# Designing a minibinder against a bacterial thioesterase domain

How can a small protein grip a surface that mixes exposed strand backbone, hydrophobic side chains and charges of both signs? Polar groups that give up water need new partners, while nonpolar groups need a close fit. This site on a bacterial thioesterase domain-containing protein poses both problems for a 71-residue minibinder.

Target sequence: MNLQKMTGLELLRAVVAGQLSPSAMARTVPMTFVDVDFGRVKITARADERHLNPMGGVHGGFAATVLDSVTGCAVHSTLEAGVGYGTIDLQVKMLRPVPRDQELVAEGSTVHVSRNIATSEGTLKSADGKLLATATATCFLKKP

Starting binder: RPPSAIAILLDEEGNEVLRMHATDDSYSIKSPGKVSGRAANEFLRLARELAPQNGEFTFVVDARNRLRRVR

The two are predicted to dock like this:
């Protein structure tokens, strides 16, 4: 499999299909890619005891990591083969405590793509649909 | 203002699967439906080619991922 010849959408669809491994971060912060379209990504995530702050609540960094993933991958899903990206700004609003030990749903959507810049947004929701956090992201695009 | 195209991609049932507002070097996007990577990239190329016309254009993607302009 020649990853340099695959578009971002092809790569992410291969992850959803189990044909490529997700990043090691997806094991540390448990995330599963469940659906990808051009400019849109859906993942599930689950916090456990490893993600707690000293008071026993889920650390805000868990939500931020999940939202970084969906906003970045949404941009990636629009990119031609060989085009890389790097997130240069991620803004997260923590609206509700993240529950542990339940399936959470995150969705990322690309908003705008220019020559060197792309923007995206994301949401993290509990299983019953409560909005837990939102994000916006700006990515720099790296031509080969 | 640089010229731009509003391009809309429908499936064969008439459902909107992709929408772009494109110039020659940028675009804004909404993706309410599913589309193959090949069809999406071809749609983007077509939207950019149409940007100089400053218009609105509609395409249909068939089951074999071929695009056809209908407006």
């Amino acid at each position: 499999m020649n990853l340099q010849k695959m578009t971002g959408l092809e790569l992410l669809r291969a992850v959803v299909a189990g044909q490529l491994s997700p990043s090691a971060m997806a094991r540390t912060v448990p995330m599963t890619f469940v659906d990808v379209d051009f400019g849109r990504v859906k993942i599930t995530a689950r916090a456990d005891e490893r993600h707690l702050n000293p008071m026993g609540g889920v650390h805000g960094g868990f939500a931020a990591t999940v939202l970084d993933s969906v906003t970045g991958c949404a941009v990636h899903s629009t990119l031609e083969a060989g085009v890389g990206y790097g997130t240069i700004d991620l803004q997260v609003k923590m609206l509700r405590p993240v529950p542990r030990d339940q399936e959470l749903v995150a969705e990322g959507s690309t908003v705008h793509v220019s020559r060197n810049i792309a923007t995206s947004e994301g949401t993290l929701k509990s299983a019953d649909g409560k909005l837990l956090a939102t994000a916006t992201a700006t990515c720099f695009l790296k031509k080969p | 203002r640089p010229p731009s195209a509003i391009a809309i991609l429908l499936d064969e049932e008439g459902n909107e699967v992709l929408r772009m507002h494109a110039t020659d070097d940028s675009y804004s996007i909404k993706s309410p439906g599913k589309v193959s990577g090949r069809a999406a990239n071809e749609f983007l190329r077509l939207a950019r080619e149409l940007a100089p016309q400053n218009g609105e254009f509609t395409f249909v993607v068939d089951a074999r991922n071929r695009l056809r302009r209908v407006r």

All structures and outcomes here are computed rather than measured, with each effect judged by comparing predicted interfaces. Each mutant is made from the reference, the best design so far, and compared with it. All replacements are in the binder.

1. What does A40G do, given that this helix alanine rests against the target's Phe38? It is predicted to be harmful. Glycine only grazes the ring, and binder Lys34 loses its salt bridge to target Asp37. The methyl group probably fills useful space, and glycine may also loosen the helix.

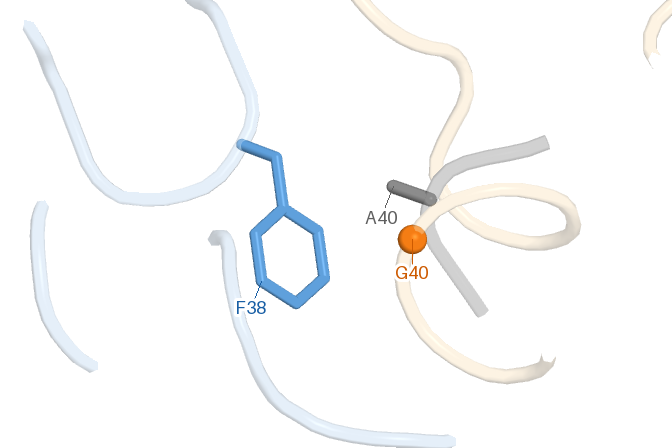
A40G beside target Phe38, with the old side chain gray, the new one orange and target residues blue. These views use one predicted model apiece and draw its polar contacts as dashes; the text follows the consensus of the predictions, so the two can differ.

2. How does L18D/Y27Q/A40Y fare, when Leu18 and Ala40 touch target Phe38 and Tyr27 hydrogen-bonds through its backbone to target His112 and Val113? It is predicted to bind far worse, and no reliable complex emerges. Charge or crowding beside the ring could be responsible, but the replacements cannot be separated.

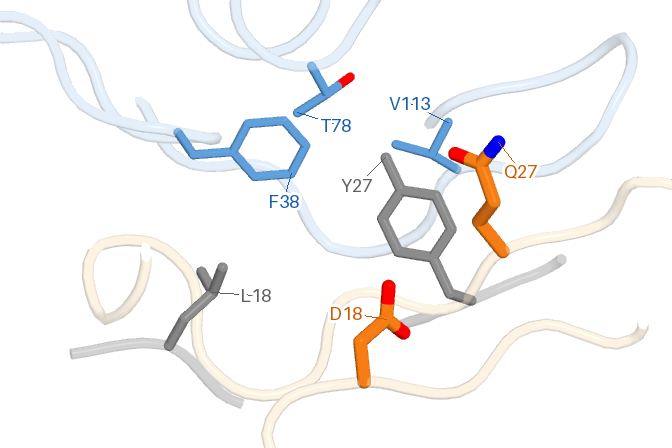
Y27Q and L18D with target Phe38, Thr78 and Val113.

3. Does L44V matter, at a helix position without a steady target contact? The mutant outperforms in silico and becomes the reference. Val44 sits against target Phe38, suggesting that the shorter, branched side chain fits better there. Other contacts rearrange, and binder Arg38 gains a salt bridge to target Glu10.

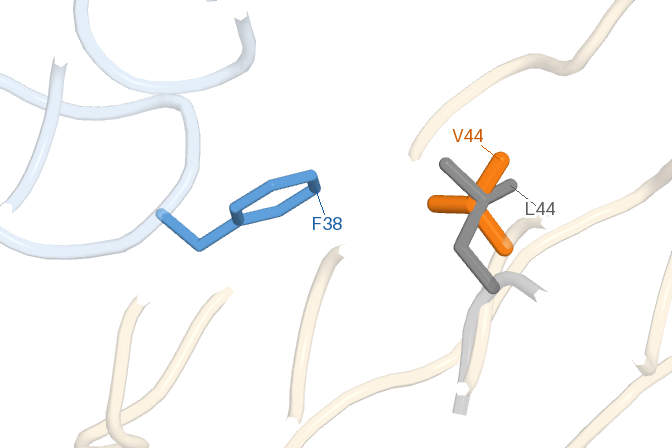
L44V next to target Phe38.

4. What follows from L18K/Y27L, where both old residues touch target Phe38 and Tyr27 also holds His112 and Val113? Predicted binding is much worse. The binder shifts, and Lys18 forms a salt bridge with target Asp37 while binder Lys34 loses its own. Leu27 keeps the backbone bond to Val113 but not that to His112. The new charge pair apparently cannot repay the lost contacts.

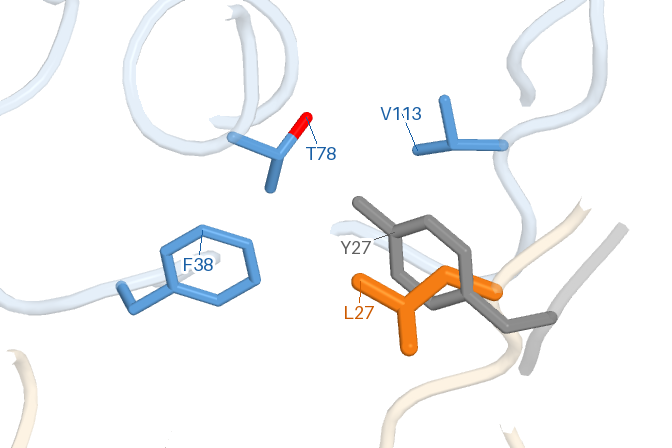
Y27L with target Phe38, Thr78 and Val113.

5. What about Y27R/R45G, which replaces that same tyrosine and an arginine paired with target Glu80? It underperforms badly in silico, with no trustworthy placement. Removing an aromatic contact, a salt bridge or both may be the cause.

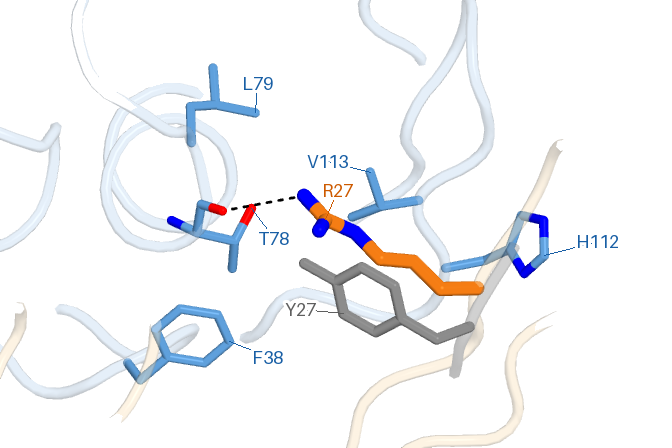
Y27R among target Phe38, Thr78, Leu79, His112 and Val113.

6. Ile29 touches target Phe38 and Thr110 and makes a backbone bond with Val111, so what does I29P do? It is predicted to be very harmful here, leaving the binder's position uncertain. Proline cannot donate a backbone hydrogen bond, but without a dependable structure the cause stays open.

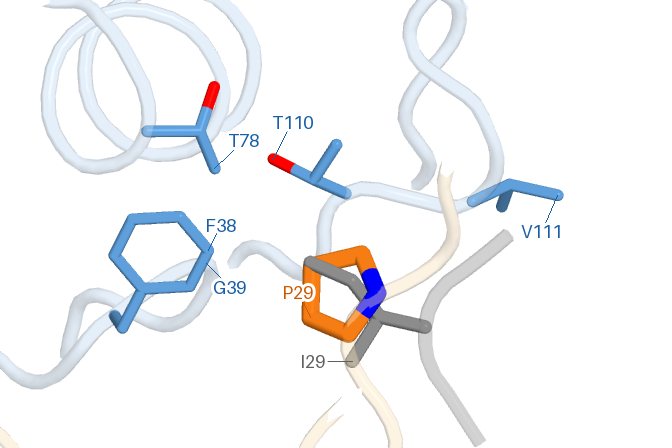
I29P near target Phe38, Thr110 and Val111.

7. What happens with S26Y, at a strand serine lying against target Ser114? The mutant is predicted to bind worse. Tyr26 reaches target His112 as well, but binder Tyr27 and Ser28 lose their hydrogen bonds to that histidine. The bulky ring probably disturbs its neighbors.

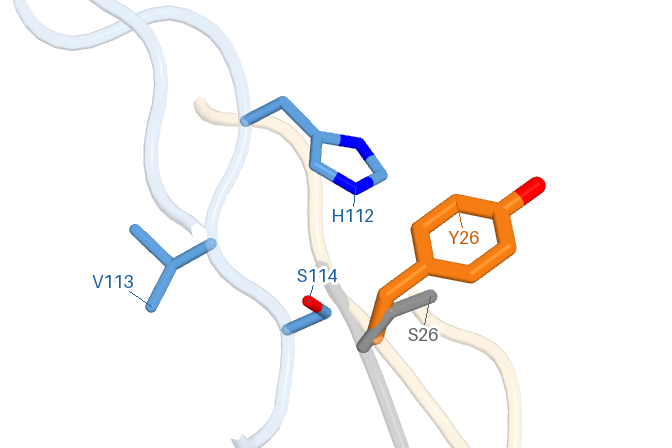
S26Y with target His112, Val113 and Ser114.

8. How does G33K affect a loop glycine that just brushes target Asp37 and Phe38? It underperforms in silico. The lysine forms no salt bridge with Asp37, and binder Pro32 loses contact with target Arg40. The loop may rely on glycine's backbone freedom.

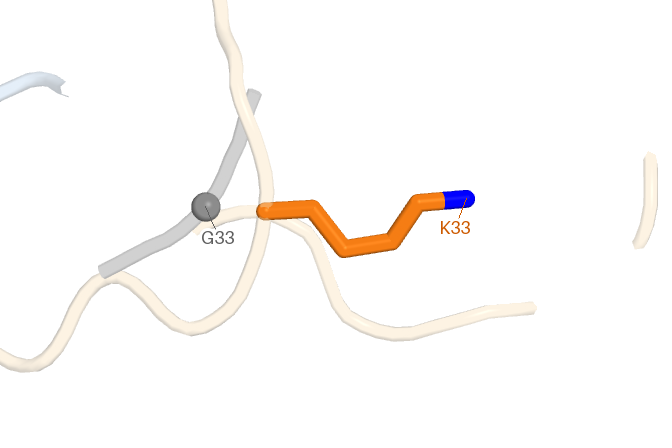
G33K, with no target residue close enough to draw.

9. What comes of S26N/I29F/A40N, where Ser26 meets target Ser114 and the other two flank target Phe38? Binding is predicted to be far worse, and no convincing arrangement is found. All three side chains grow, so crowding is plausible, though none can be singled out.

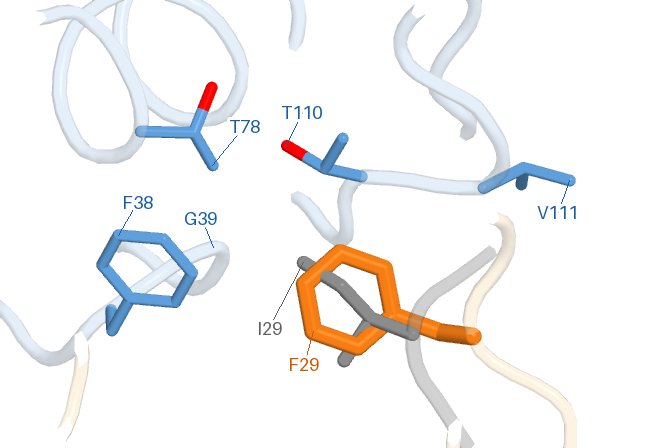
I29F near target Phe38, Thr110 and Val111.

10. Lys34 pairs with target Asp35 and Asp37, and Asn41 touches target Glu80, so how does K34H/N41R do? The pair is predicted to be harmful. His34 hydrogen-bonds to Asp37 but forms neither salt bridge. Arg41 pairs with Glu80, while binder Arg45 and Arg38 lose their bridges to Glu80 and Glu10. The added arginine seems merely to take over an occupied partner.

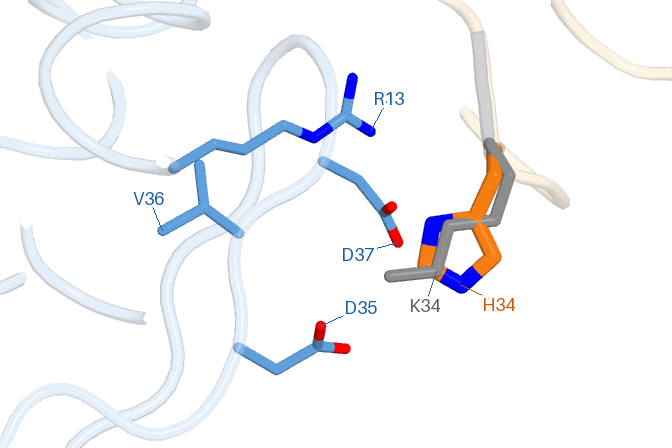
K34H with target Arg13, Asp35, Val36 and Asp37.

11. Does I6R/F57Y register, when neither strand residue steadily contacts the target? This mutant is predicted to bind better and is the new reference. The new side chains also stay off the interface, so contacts do not explain the gain.

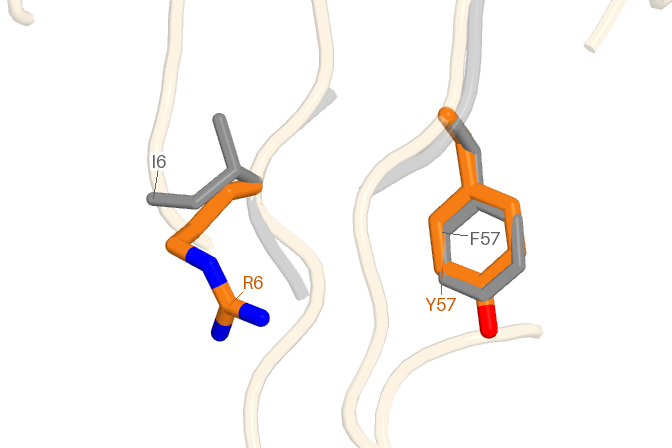
I6R and F57Y, with no target residue near enough to draw.

12. What is the effect of Y27F/V44A, with both old residues against target Phe38 and Tyr27 also on the target strand? The mutant underperforms in silico. Phe27 retains Phe38 and Val113 and adds Thr78, but loses the bond to His112. Ala44 no longer reaches Phe38 steadily. Either loss could account for the decline.

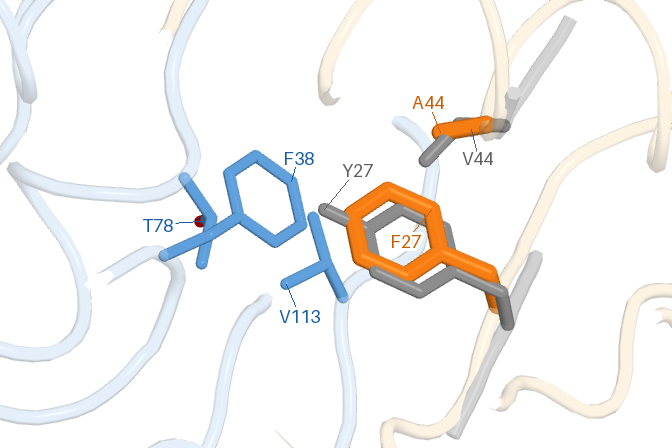
Y27F and V44A with target Phe38, Thr78 and Val113.

13. Where does L18A/K34D lead, with Leu18 on target Phe38 and Lys34 against target Asp37? It is predicted to be severely harmful, and the complex cannot be modelled with confidence. Alanine probably leaves a gap, and aspartate would face like charges.

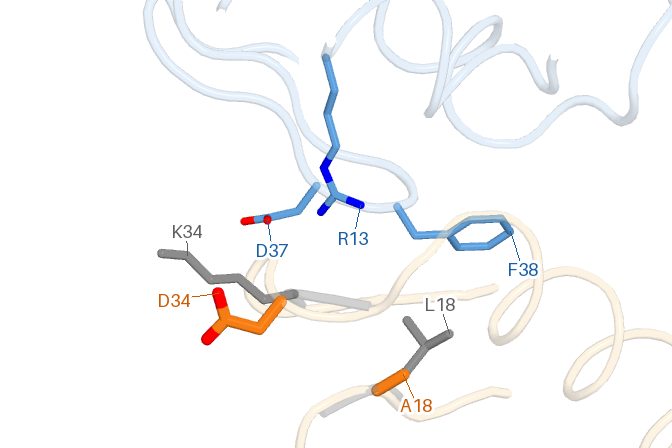
K34D and L18A laid onto the earlier design's pose, with target Arg13, Asp37 and Phe38.

14. How does D24A/I29P/R38K fare, when Asp24 has no steady contact, Ile29 meets target Phe38, Thr110 and Val111, and Arg38 now only skims target Glu10? It outperforms in silico and takes over as the reference. Pro29 keeps the Phe38 and Thr110 contacts but loses the Val111 backbone bond, while binder Ser28 gains a hydrogen bond to that backbone. Lys38 pairs with Glu10 and bonds to the backbone of target Lys5. These gains may compensate. Since I29P alone was very harmful in an earlier reference, its effect appears to depend on context.

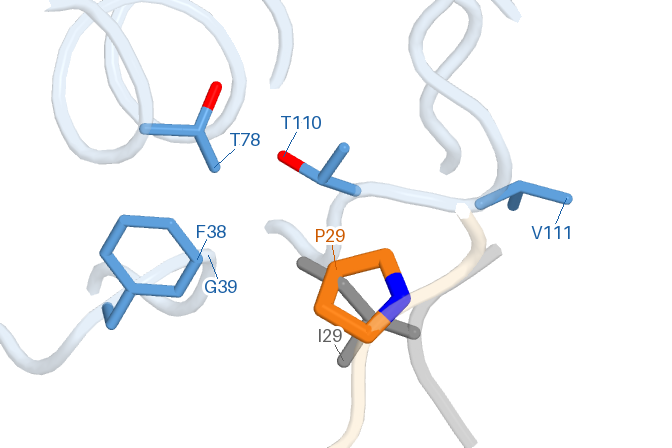
I29P with target Phe38, Thr110 and Val111.

15. What does N15R/M20A change, with Asn15 off the interface and Met20 scarcely reaching target Phe38? It is predicted to be helpful, and the reference adopts both replacements. Neither new residue makes a steady contact. Binder Ser31 regains a bond to the Phe38 backbone, but two hydrogen bonds elsewhere disappear, so the reason is unclear.

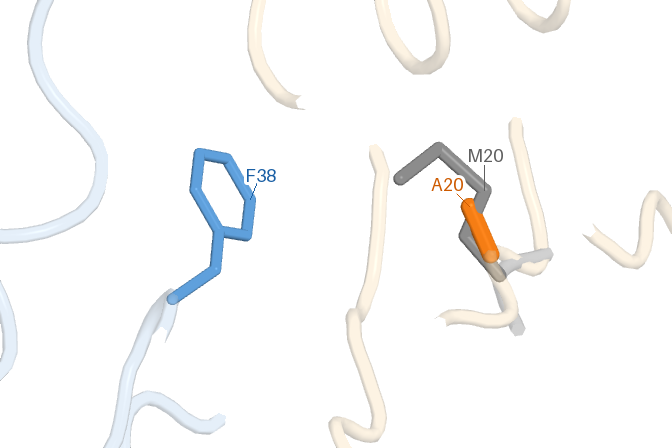
M20A near target Phe38.

16. What results from L18T/N41Q, where Leu18 lies on target Phe38 and Asn41 on target Glu80? The mutant is predicted to bind much worse. Gln41 adds a bond to the backbone of target Thr78, but Thr18 hardly reaches the ring. Binder Ser31 loses its bonds to Phe38 and Arg40, and binder Arg45 its salt bridge. New polar contacts seem insufficient to offset these losses.

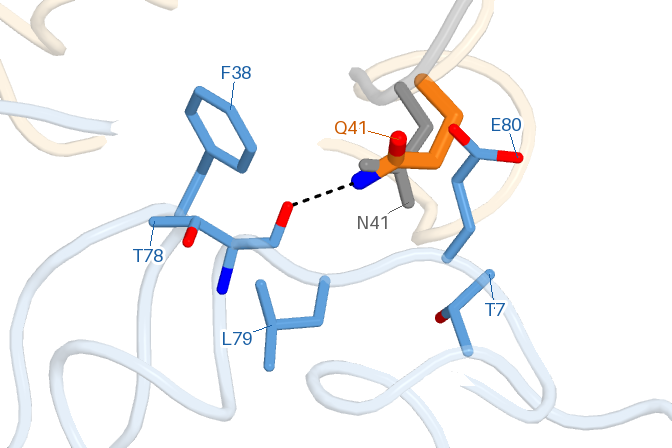
N41Q with target Thr7, Phe38, Thr78, Leu79 and Glu80.

The best design overall comes from mutant 15 and carries I6R/N15R/M20A/D24A/I29P/R38K/L44V/F57Y. It far outperforms the start in silico, with a confidently predicted interface.

Final binder: RPPSARAILLDEEGREVLRAHATADSYSPKSPGKVSGKAANEFVRLARELAPQNGEYTFVVDARNRLRRVR

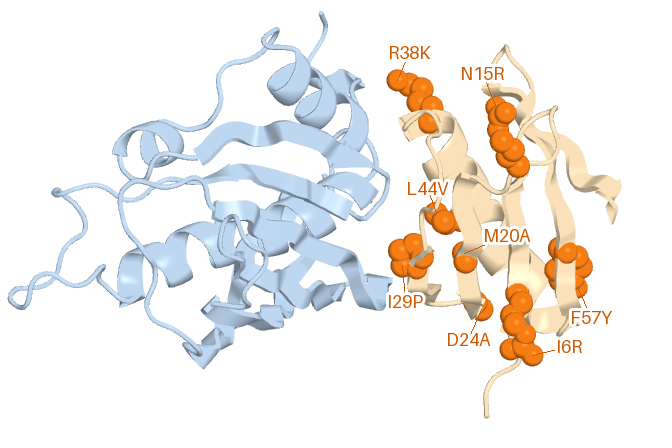
The final complex, with the target pale blue, the binder pale orange and side chains that differ from the start as orange spheres.

The predictions favor a close-fitting hydrophobic cradle for target Phe38, made of binder Leu18, Tyr27, Pro29, Ala40 and Val44. Single replacements support alanine over glycine at 40 and valine over leucine at 44. Every mutant that changes Leu18 or Tyr27 does worse, although each carries other replacements too.

Beside this cradle, the favored binder runs a strand along the target's Val111 to Ser114, with a backbone bond from Tyr27 to Val113 and small serines at 26 and 28. At the rim, binder Lys34 meets target Asp35 and Asp37, Lys38 meets Glu10, Arg45 meets Glu80, and Asp25 meets Arg115.

The predictions argue against shrinking or charging Leu18, adding bulk at 26, putting lysine in place of Gly33, and trading established contacts for new polar ones. Proline at 29 is supported only together with its accompanying replacements.